# Mutating a minibinder against a DUF1828 domain-containing protein

The target is a DUF1828 domain-containing protein from Schleiferilactobacillus harbinensis.

Target sequence: MQTTFQFSCIDDSHIRFNTPLTAPYGDGITLLITAHDDDRFLVSDQGYTIWNLESRGISMTRSGSARFDQLQKIVHNNYADFDPATLNIFMAGTRAVLPTMINAVLNTVLTVSDFAFSKVFLPE

Starting binder: MELRFRFEPTSESRRRLEFAREVFEALIEAAEQSGDSRNPRLREFFRFLLRHRDPVREFLRELLRRAQ

Predicted starting complex, target first:
Amino acid sequence: MQTTFQFSCIDDSHIRFNTPLTAPYGDGITLLITAHDDDRFLVSDQGYTIWNLESRGISMTRSGSARFDQLQKIVHNNYADFDPATLNIFMAGTRAVLPTMINAVLNTVLTVSDFAFSKVFLPE
Amino acid sequence: MELRFRFEPTSESRRRLEFAREVFEALIEAAEQSGDSRNPRLREFFRFLLRHRDPVREFLRELLRRAQ
């Protein structure tokens, strides 16, 4: 199995990791690290996790649904955040917290992806 | 599993390289903090990163030296 880790500096404030980790559909997991002014950073999956699931008919964001409730629990339990307008799974923080932020977003993305395909494909 | 870096030369290559080094070190720290991850694929990835951290550090150090 060929997997590639790619580390790309897009510009002075954005780095993209293409991790060798794959979602169940075979798509690679990618993170974006954004640097802002005043020691502020954002780690984000750019909304790709939820977008990929929804493009394959797996809705994770319908209000009141069991899958949405579980998404919220997974995000909370991994100390990440979720923005329903952008579908981003993310965490913001300072440079000192950046390792924690990377772990939080990675674990959230992996857990959401694994849940969406575990055992039984749940409708809605 | 392959490791590839993509850096393109620009008039601001040193600043980008310093940013990339900073983020790489944070990634290594993340891997060190989660060495016992329960997800087998994440654990394999983190072990791969830790195994290659010194060659990558040397590569980035050399790029930074040449960016002067």

All structures and binding outcomes here are computed predictions, not experimental measurements.

## Trial 1: Ile2 and Asp22

Problem: Are isoleucine in place of the binder's Glu2 and aspartate in place of its Glu22 harmful or helpful?

Solution: Neither; the prediction is roughly neutral. Ile2 keeps the backbone hydrogen bonds to target Thr3 and Phe5, and the shorter Asp22 still forms a salt bridge with target Arg95. The starting binder remains the best design so far.

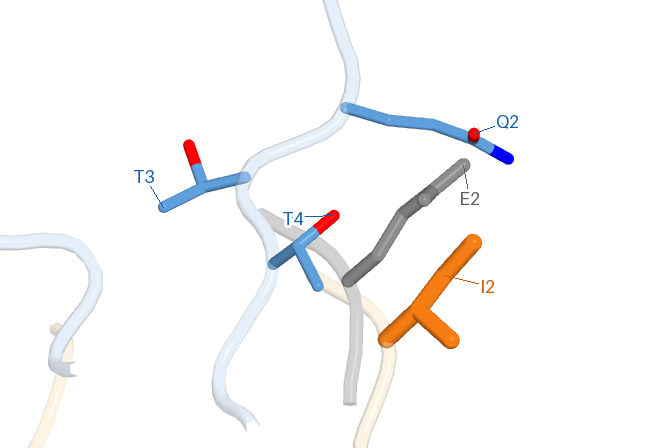
Isoleucine (orange) in place of Glu2 (gray), with target Gln2, Thr3 and Thr4 (blue). The close-ups each come from a single predicted structure, whose polar contacts are dashed; the description keeps to bonds found in a majority of the models.

## Trial 2: Asp2 and Glu19

Problem: With aspartate in place of Glu2 and glutamate in place of Phe19, what happens to binding?

Solution: Predicted binding decreases sharply. Phe19, in the binder's first helix, nestles against target residues 12 to 15 and Ala35. Glutamate only grazes target Ile15 and Ala35, nonpolar partners that probably suit a charge poorly. Asp2 also loses its backbone bond to target Phe5. Neither mutation stays.

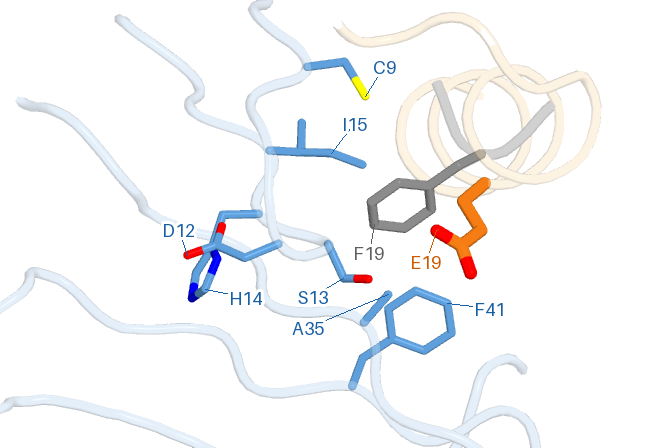
Glutamate in place of Phe19, with target Ile15 and Ala35.

## Trial 3: Asn22 and His39

Problem: Evaluate asparagine in place of Glu22 and histidine in place of Asn39: better binder, worse or equivalent?

Solution: Equivalent, as modelled, so neither is kept. Asn22 trades the salt bridge with target Arg95 for a hydrogen bond. His39, in a binder loop, adds hydrogen bonds to target Thr111 and Asp114, without net benefit.

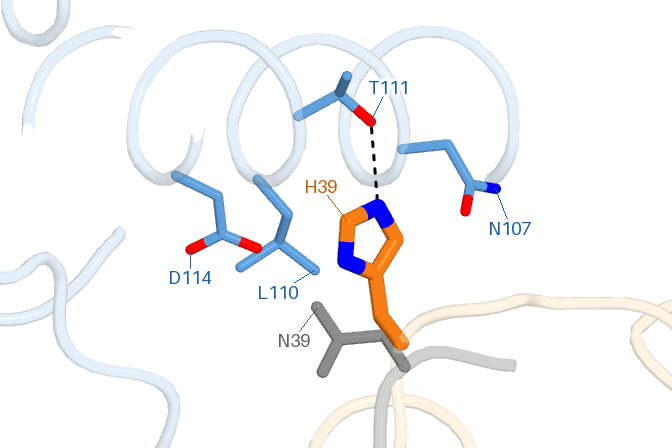
Histidine in place of Asn39, with target Leu110, Thr111 and Asp114.

## Trial 4: Tyr19 and Tyr49

Problem: Does tyrosine in place of both Phe19 and Leu49 improve binding?

Solution: No, a large regression is predicted, and both are discarded. Leu49, in the binder's second helix, originally touches target Phe5. The variant cannot be placed reliably on the target, so contacts cannot explain the result.

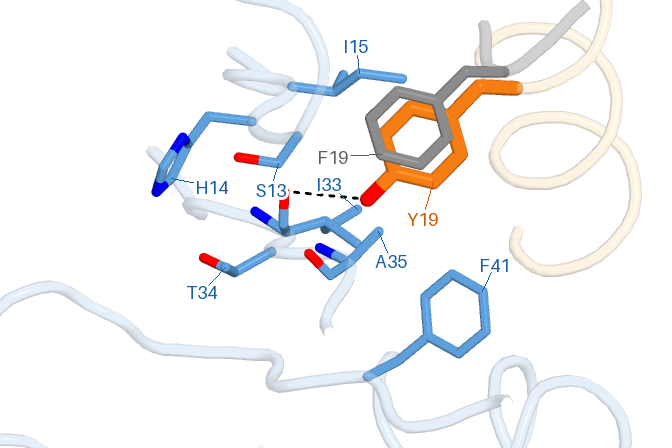
Tyrosine in place of Phe19, with target Ile15, Ile33 and Phe41.

## Trial 5: Val3 and His19

Problem: Do valine in place of Leu3 and histidine in place of Phe19 sacrifice binding strength?

Solution: Yes, much predicted strength is sacrificed. Val3, on the binder's strand, still touches target Phe5. His19 hydrogen-bonds to the backbone of target Asp12 but loses phenylalanine's packing, the likelier cause. Both are dropped.

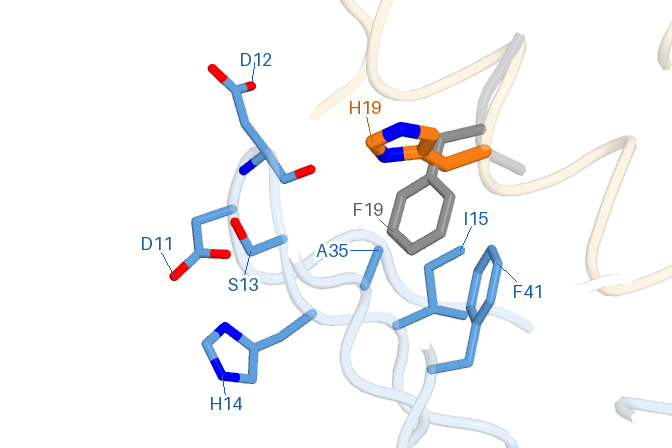
Histidine in place of Phe19, with target Asp12 and Ile15.

## Trial 6: Leu23 and Gln41

Problem: Are leucine in place of Val23 and glutamine in place of Arg41 harmful or helpful?

Solution: Helpful, the prediction says, and both carry forward. Leu23, in the binder's first helix, meets the same hydrophobic target residues as valine: Phe7, Ile15 and Ile33. Gln41, in its second helix, gives up a salt bridge with target Asp114 but adds packing against target Leu21 and a hydrogen bond to the side chain of target Thr22.

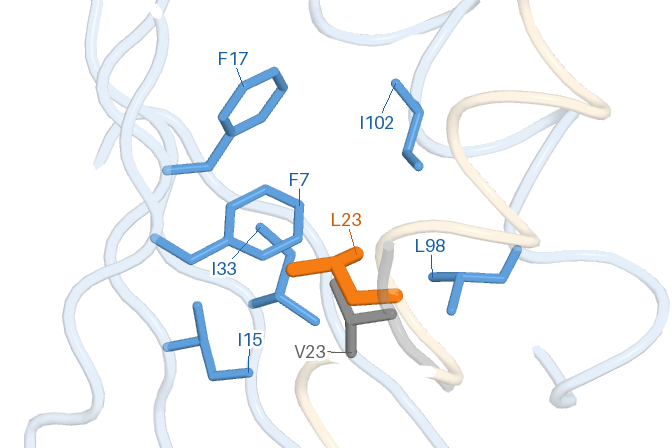
Leucine in place of Val23, with target Phe7, Ile15 and Ile33.

## Trial 7: Phe3 and Glu16

Problem: With phenylalanine in place of Leu3 and glutamate in place of Arg16, what happens to binding?

Solution: Predicted binding increases, and both are kept. Phe3 retains contact with target Thr3 and Phe5. Glu16, in the binder's first helix, replaces a salt bridge to target Asp12 with a nearby like charge, which hardly explains a gain. New contacts from binder Thr10 to target Cys9 and Ile10 may contribute.

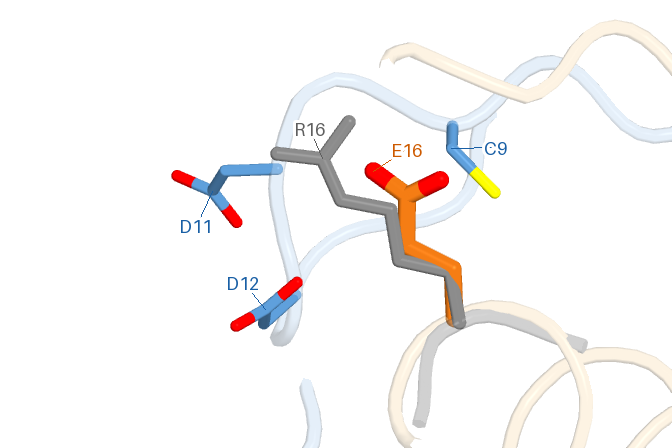
Glutamate in place of Arg16, with target Cys9, Asp11 and Asp12.

## Trial 8: Leu3 and Ser30

Problem: Evaluate leucine in place of Phe3 and serine in place of Ala30: better, worse or equivalent?

Solution: Equivalent in the prediction, so neither stays. Leu3 keeps the same partners, while Ser30 adds a hydrogen bond to the backbone of target Pro99. Binder position 3 apparently does not require a ring.

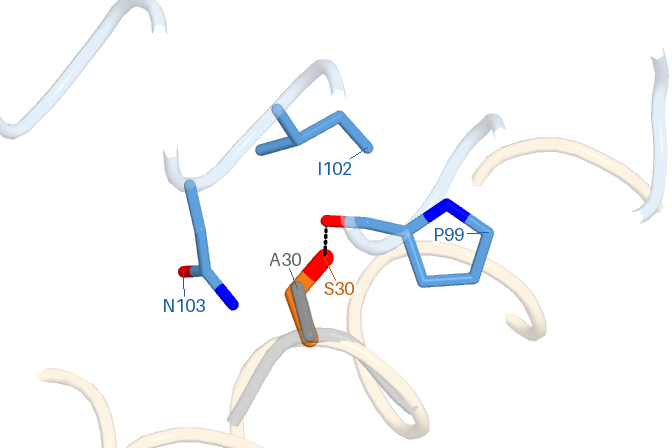
Serine in place of Ala30, with target Pro99, Ile102 and Asn103.

## Trial 9: Glu6 and Val23

Problem: Do glutamate in place of Arg6 and valine in place of Leu23 improve binding?

Solution: No; predicted binding is neither better nor worse, and neither is adopted. Glu6 preserves the strand's backbone bonds, and Val23 the hydrophobic contacts. This hints that Gln41 matters more than Leu23 in trial 6, without isolating it.

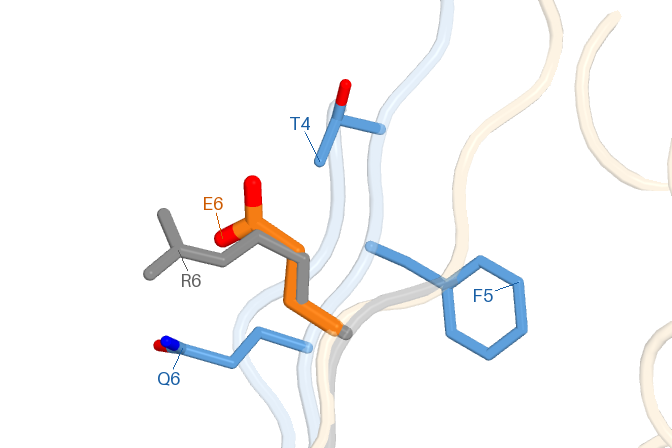
Glutamate in place of Arg6, with target Thr4, Phe5 and Gln6.

## Trial 10: Pro8 and Ala15

Problem: Do proline in place of Glu8 and alanine in place of Arg15 sacrifice strength?

Solution: Yes, predicted strength falls, and both are dropped. Proline lacks a backbone NH, which fits the binder loop's lost backbone bonds to target Phe7 and Cys9. Glutamate's hydrogen bonds to target Gln6 and Ser8 also vanish, and Ala15 scarcely reaches arginine's former partner, target Asp12.

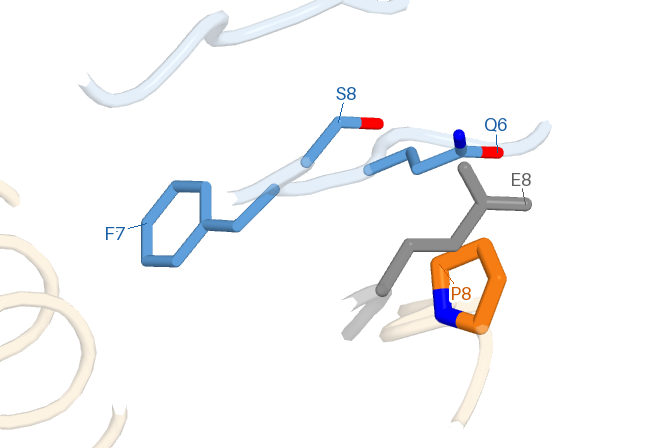
Proline in place of Glu8, with target Gln6, Phe7 and Ser8.

## Trial 11: Ser1 and Glu6

Problem: Are serine in place of the binder's Met1 and glutamate in place of Arg6 harmful or helpful?

Solution: Neither; the computed effect is roughly neutral. Ser1 loses most contact with target Met1, while Glu6 adds a hydrogen bond to target Gln6. The best design so far stands.

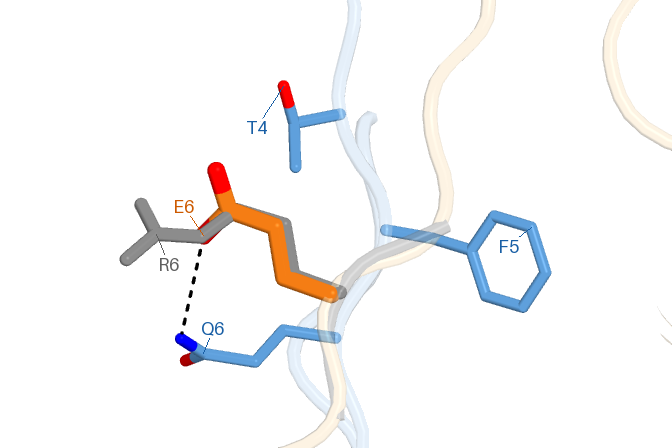
Glutamate in place of Arg6, with target Thr4, Phe5 and Gln6.

## Trial 12: Pro25 and Ile26

Problem: With proline in place of Glu25 and isoleucine in place of Ala26, what happens to binding?

Solution: Predicted binding decreases steeply, so neither stays. Glu25 has little target contact to lose, and Ile26 still meets target Leu98 and Pro99. Proline may disrupt the binder's first helix, or isoleucine may crowd a spot suited to alanine.

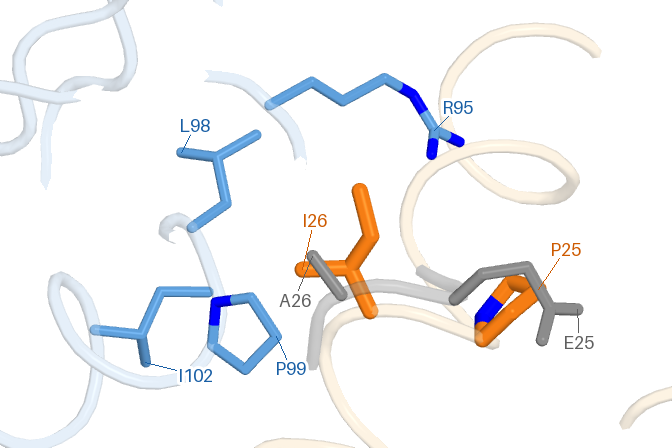
Proline and isoleucine in place of Glu25 and Ala26, with target Arg95, Leu98 and Pro99.

## Trial 13: Arg7 and Phe34

Problem: Evaluate arginine in place of the binder's Phe7 and phenylalanine in place of Ser34: better, worse or equivalent?

Solution: A better binder, as predicted, and both loop mutations carry forward. Arg7 gives up packing against target Phe7 and Cys9. Where serine only brushes target Asn103, Phe34 rests against target Thr100 and Asn103, so its broad ring plausibly supplies the gain.

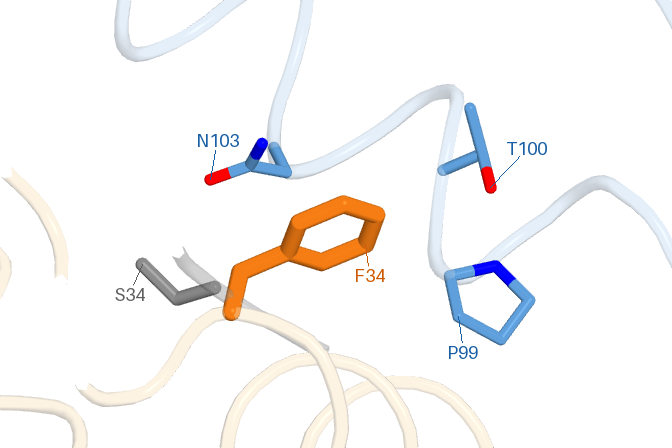
Phenylalanine in place of Ser34, with target Thr100 and Asn103.

## Trial 14: Phe2 and Tyr16

Problem: Do phenylalanine in place of Glu2 and tyrosine in place of Glu16 improve binding?

Solution: No, a regression is predicted, and both are discarded. Tyr16 removes the like charge near target Asp12 but loses contact with target Asp11. Phe2 loses its backbone bond to target Thr3 and binder Met1 sheds contacts, suggesting a loosened strand end.

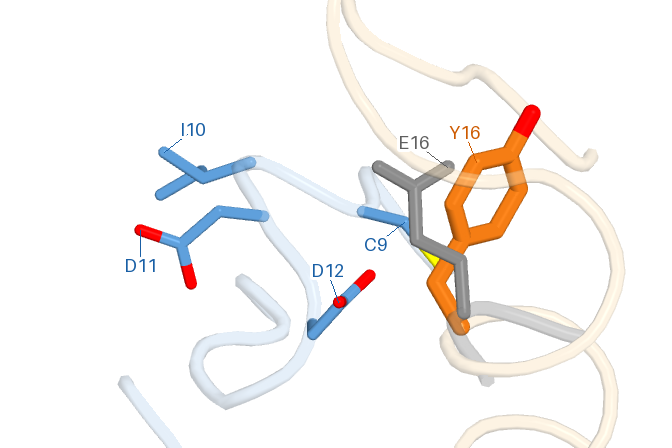
Tyrosine in place of Glu16, with target Cys9, Asp11 and Asp12.

## Trial 15: Leu6 and Met44

Problem: Do leucine in place of Arg6 and methionine in place of Glu44 sacrifice strength?

Solution: Yes, modelled strength is sacrificed, so neither stays. Leu6 keeps the strand pairing, and Met44, in the binder's second helix, still touches target Met1. These contacts leave the decline unexplained, though binder Ser13 loses its hydrogen bond to target Asp12.

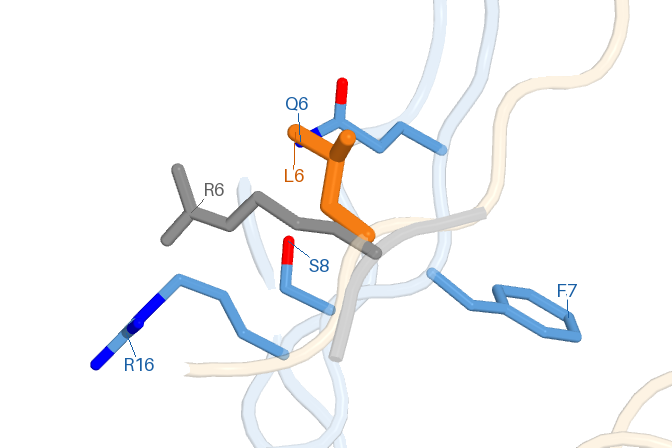
Leucine in place of Arg6, with target Gln6, Phe7 and Ser8.

## Trial 16: Ala19 and Tyr34

Problem: Are alanine in place of Phe19 and tyrosine in place of Phe34 harmful or helpful?

Solution: Very harmful in the prediction, and both are dropped. Tyr34 keeps its packing and adds a hydrogen bond to target Thr100. The likelier culprit is Ala19, too small to cover the target patch around Ile15, Ile33, Ala35 and Phe41.

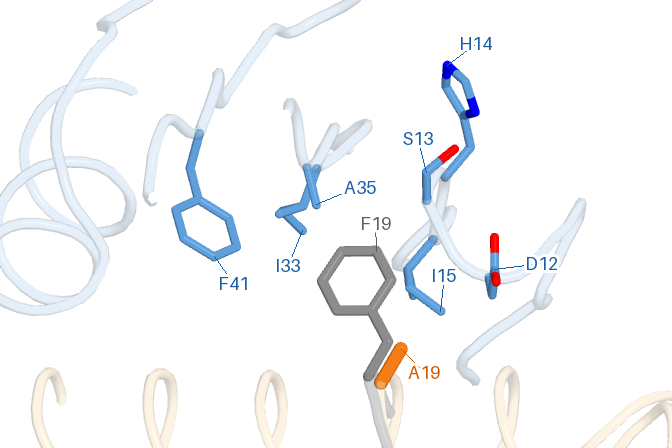
Alanine in place of Phe19, with target Ile15, Ile33, Ala35 and Phe41.

## Trial 17: Ser1 and Asn34

Problem: With serine in place of the binder's Met1 and asparagine in place of Phe34, what happens to binding?

Solution: Predicted binding decreases, so neither is kept. Asn34 hydrogen-bonds to target Asn103 but leaves target Thr100. Ser1, tolerated in trial 11, now forfeits broader packing against target Met1, Thr3, Phe5 and Pro20. Either loss could matter.

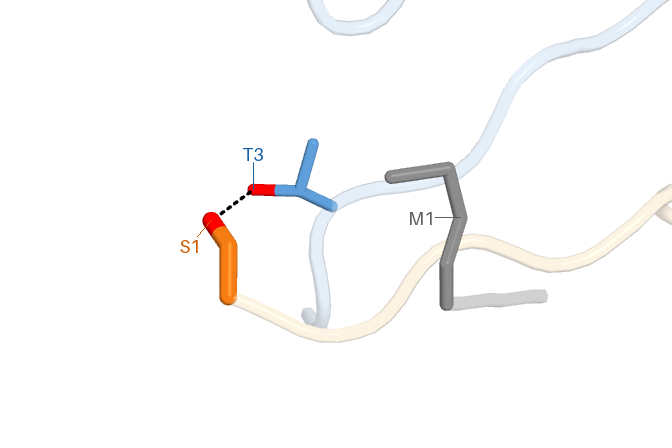
Serine in place of binder Met1, with target Thr3 and the old binder overlaid on the new pose.

## Trial 18: Ile29 and Phe33

Problem: Evaluate isoleucine in place of Glu29 and phenylalanine in place of Gln33: better, worse or equivalent?

Solution: A worse binder, as modelled, so neither first-helix mutation stays. Ile29 still touches target Pro99 but loses the salt bridge to target Arg95, a plausible cost. Gln33 only skims target Thr100, and Phe33 finds no lasting partner.

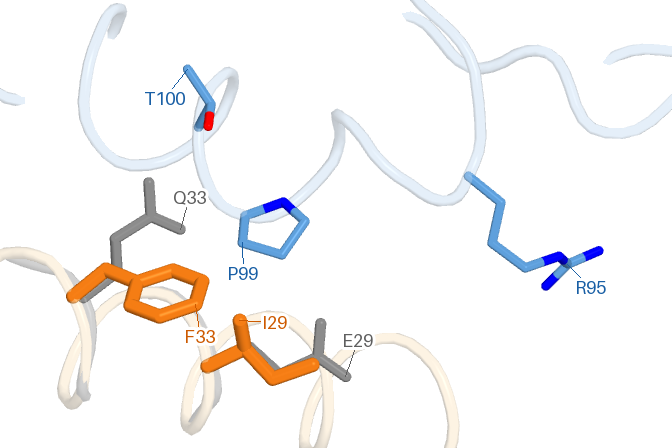
Isoleucine and phenylalanine in place of Glu29 and Gln33, with target Arg95, Pro99 and Thr100.

## The final design

The overall best comes from trial 13 and carries Phe3, Arg7, Glu16, Leu23, Phe34 and Gln41. It is predicted to be far better than the start, with a confidently modelled interface.

Final binder: MEFRFRREPTSESRRELEFARELFEALIEAAEQFGDSRNPQLREFFRFLLRHRDPVREFLRELLRRAQ

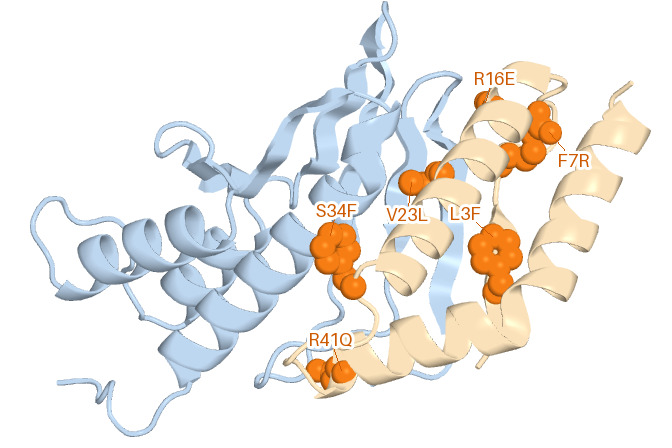
The final complex, with the target pale blue, the binder pale orange and mutated side chains as orange spheres.

## What this target wants

The predictions favor phenylalanine at binder position 19, against target Ile15, Ile33, Ala35 and Phe41. Variants with glutamate, tyrosine, histidine or alanine there all fare far worse, though each carries a second mutation. Nearby, binder position 23 accepts valine or leucine.

They also favor a binder strand, positions 2 to 6, paired through its backbone with target residues 3 to 9, with leucine or phenylalanine at binder position 3. Along the target's helix, the favored binder has a small Ala26, an acidic Glu29 facing target Arg95, and an aromatic Phe34. Its polar Gln41 meets the target loop at Thr22. These preferences are inferred from paired mutations.

The predictions argue against proline at binder positions 8 and 25, and against swapping charged residues for hydrophobic ones at positions 2 and 16 together, 6 and 44 together, or 29. An added hydrogen bond is no dependable substitute for lost packing.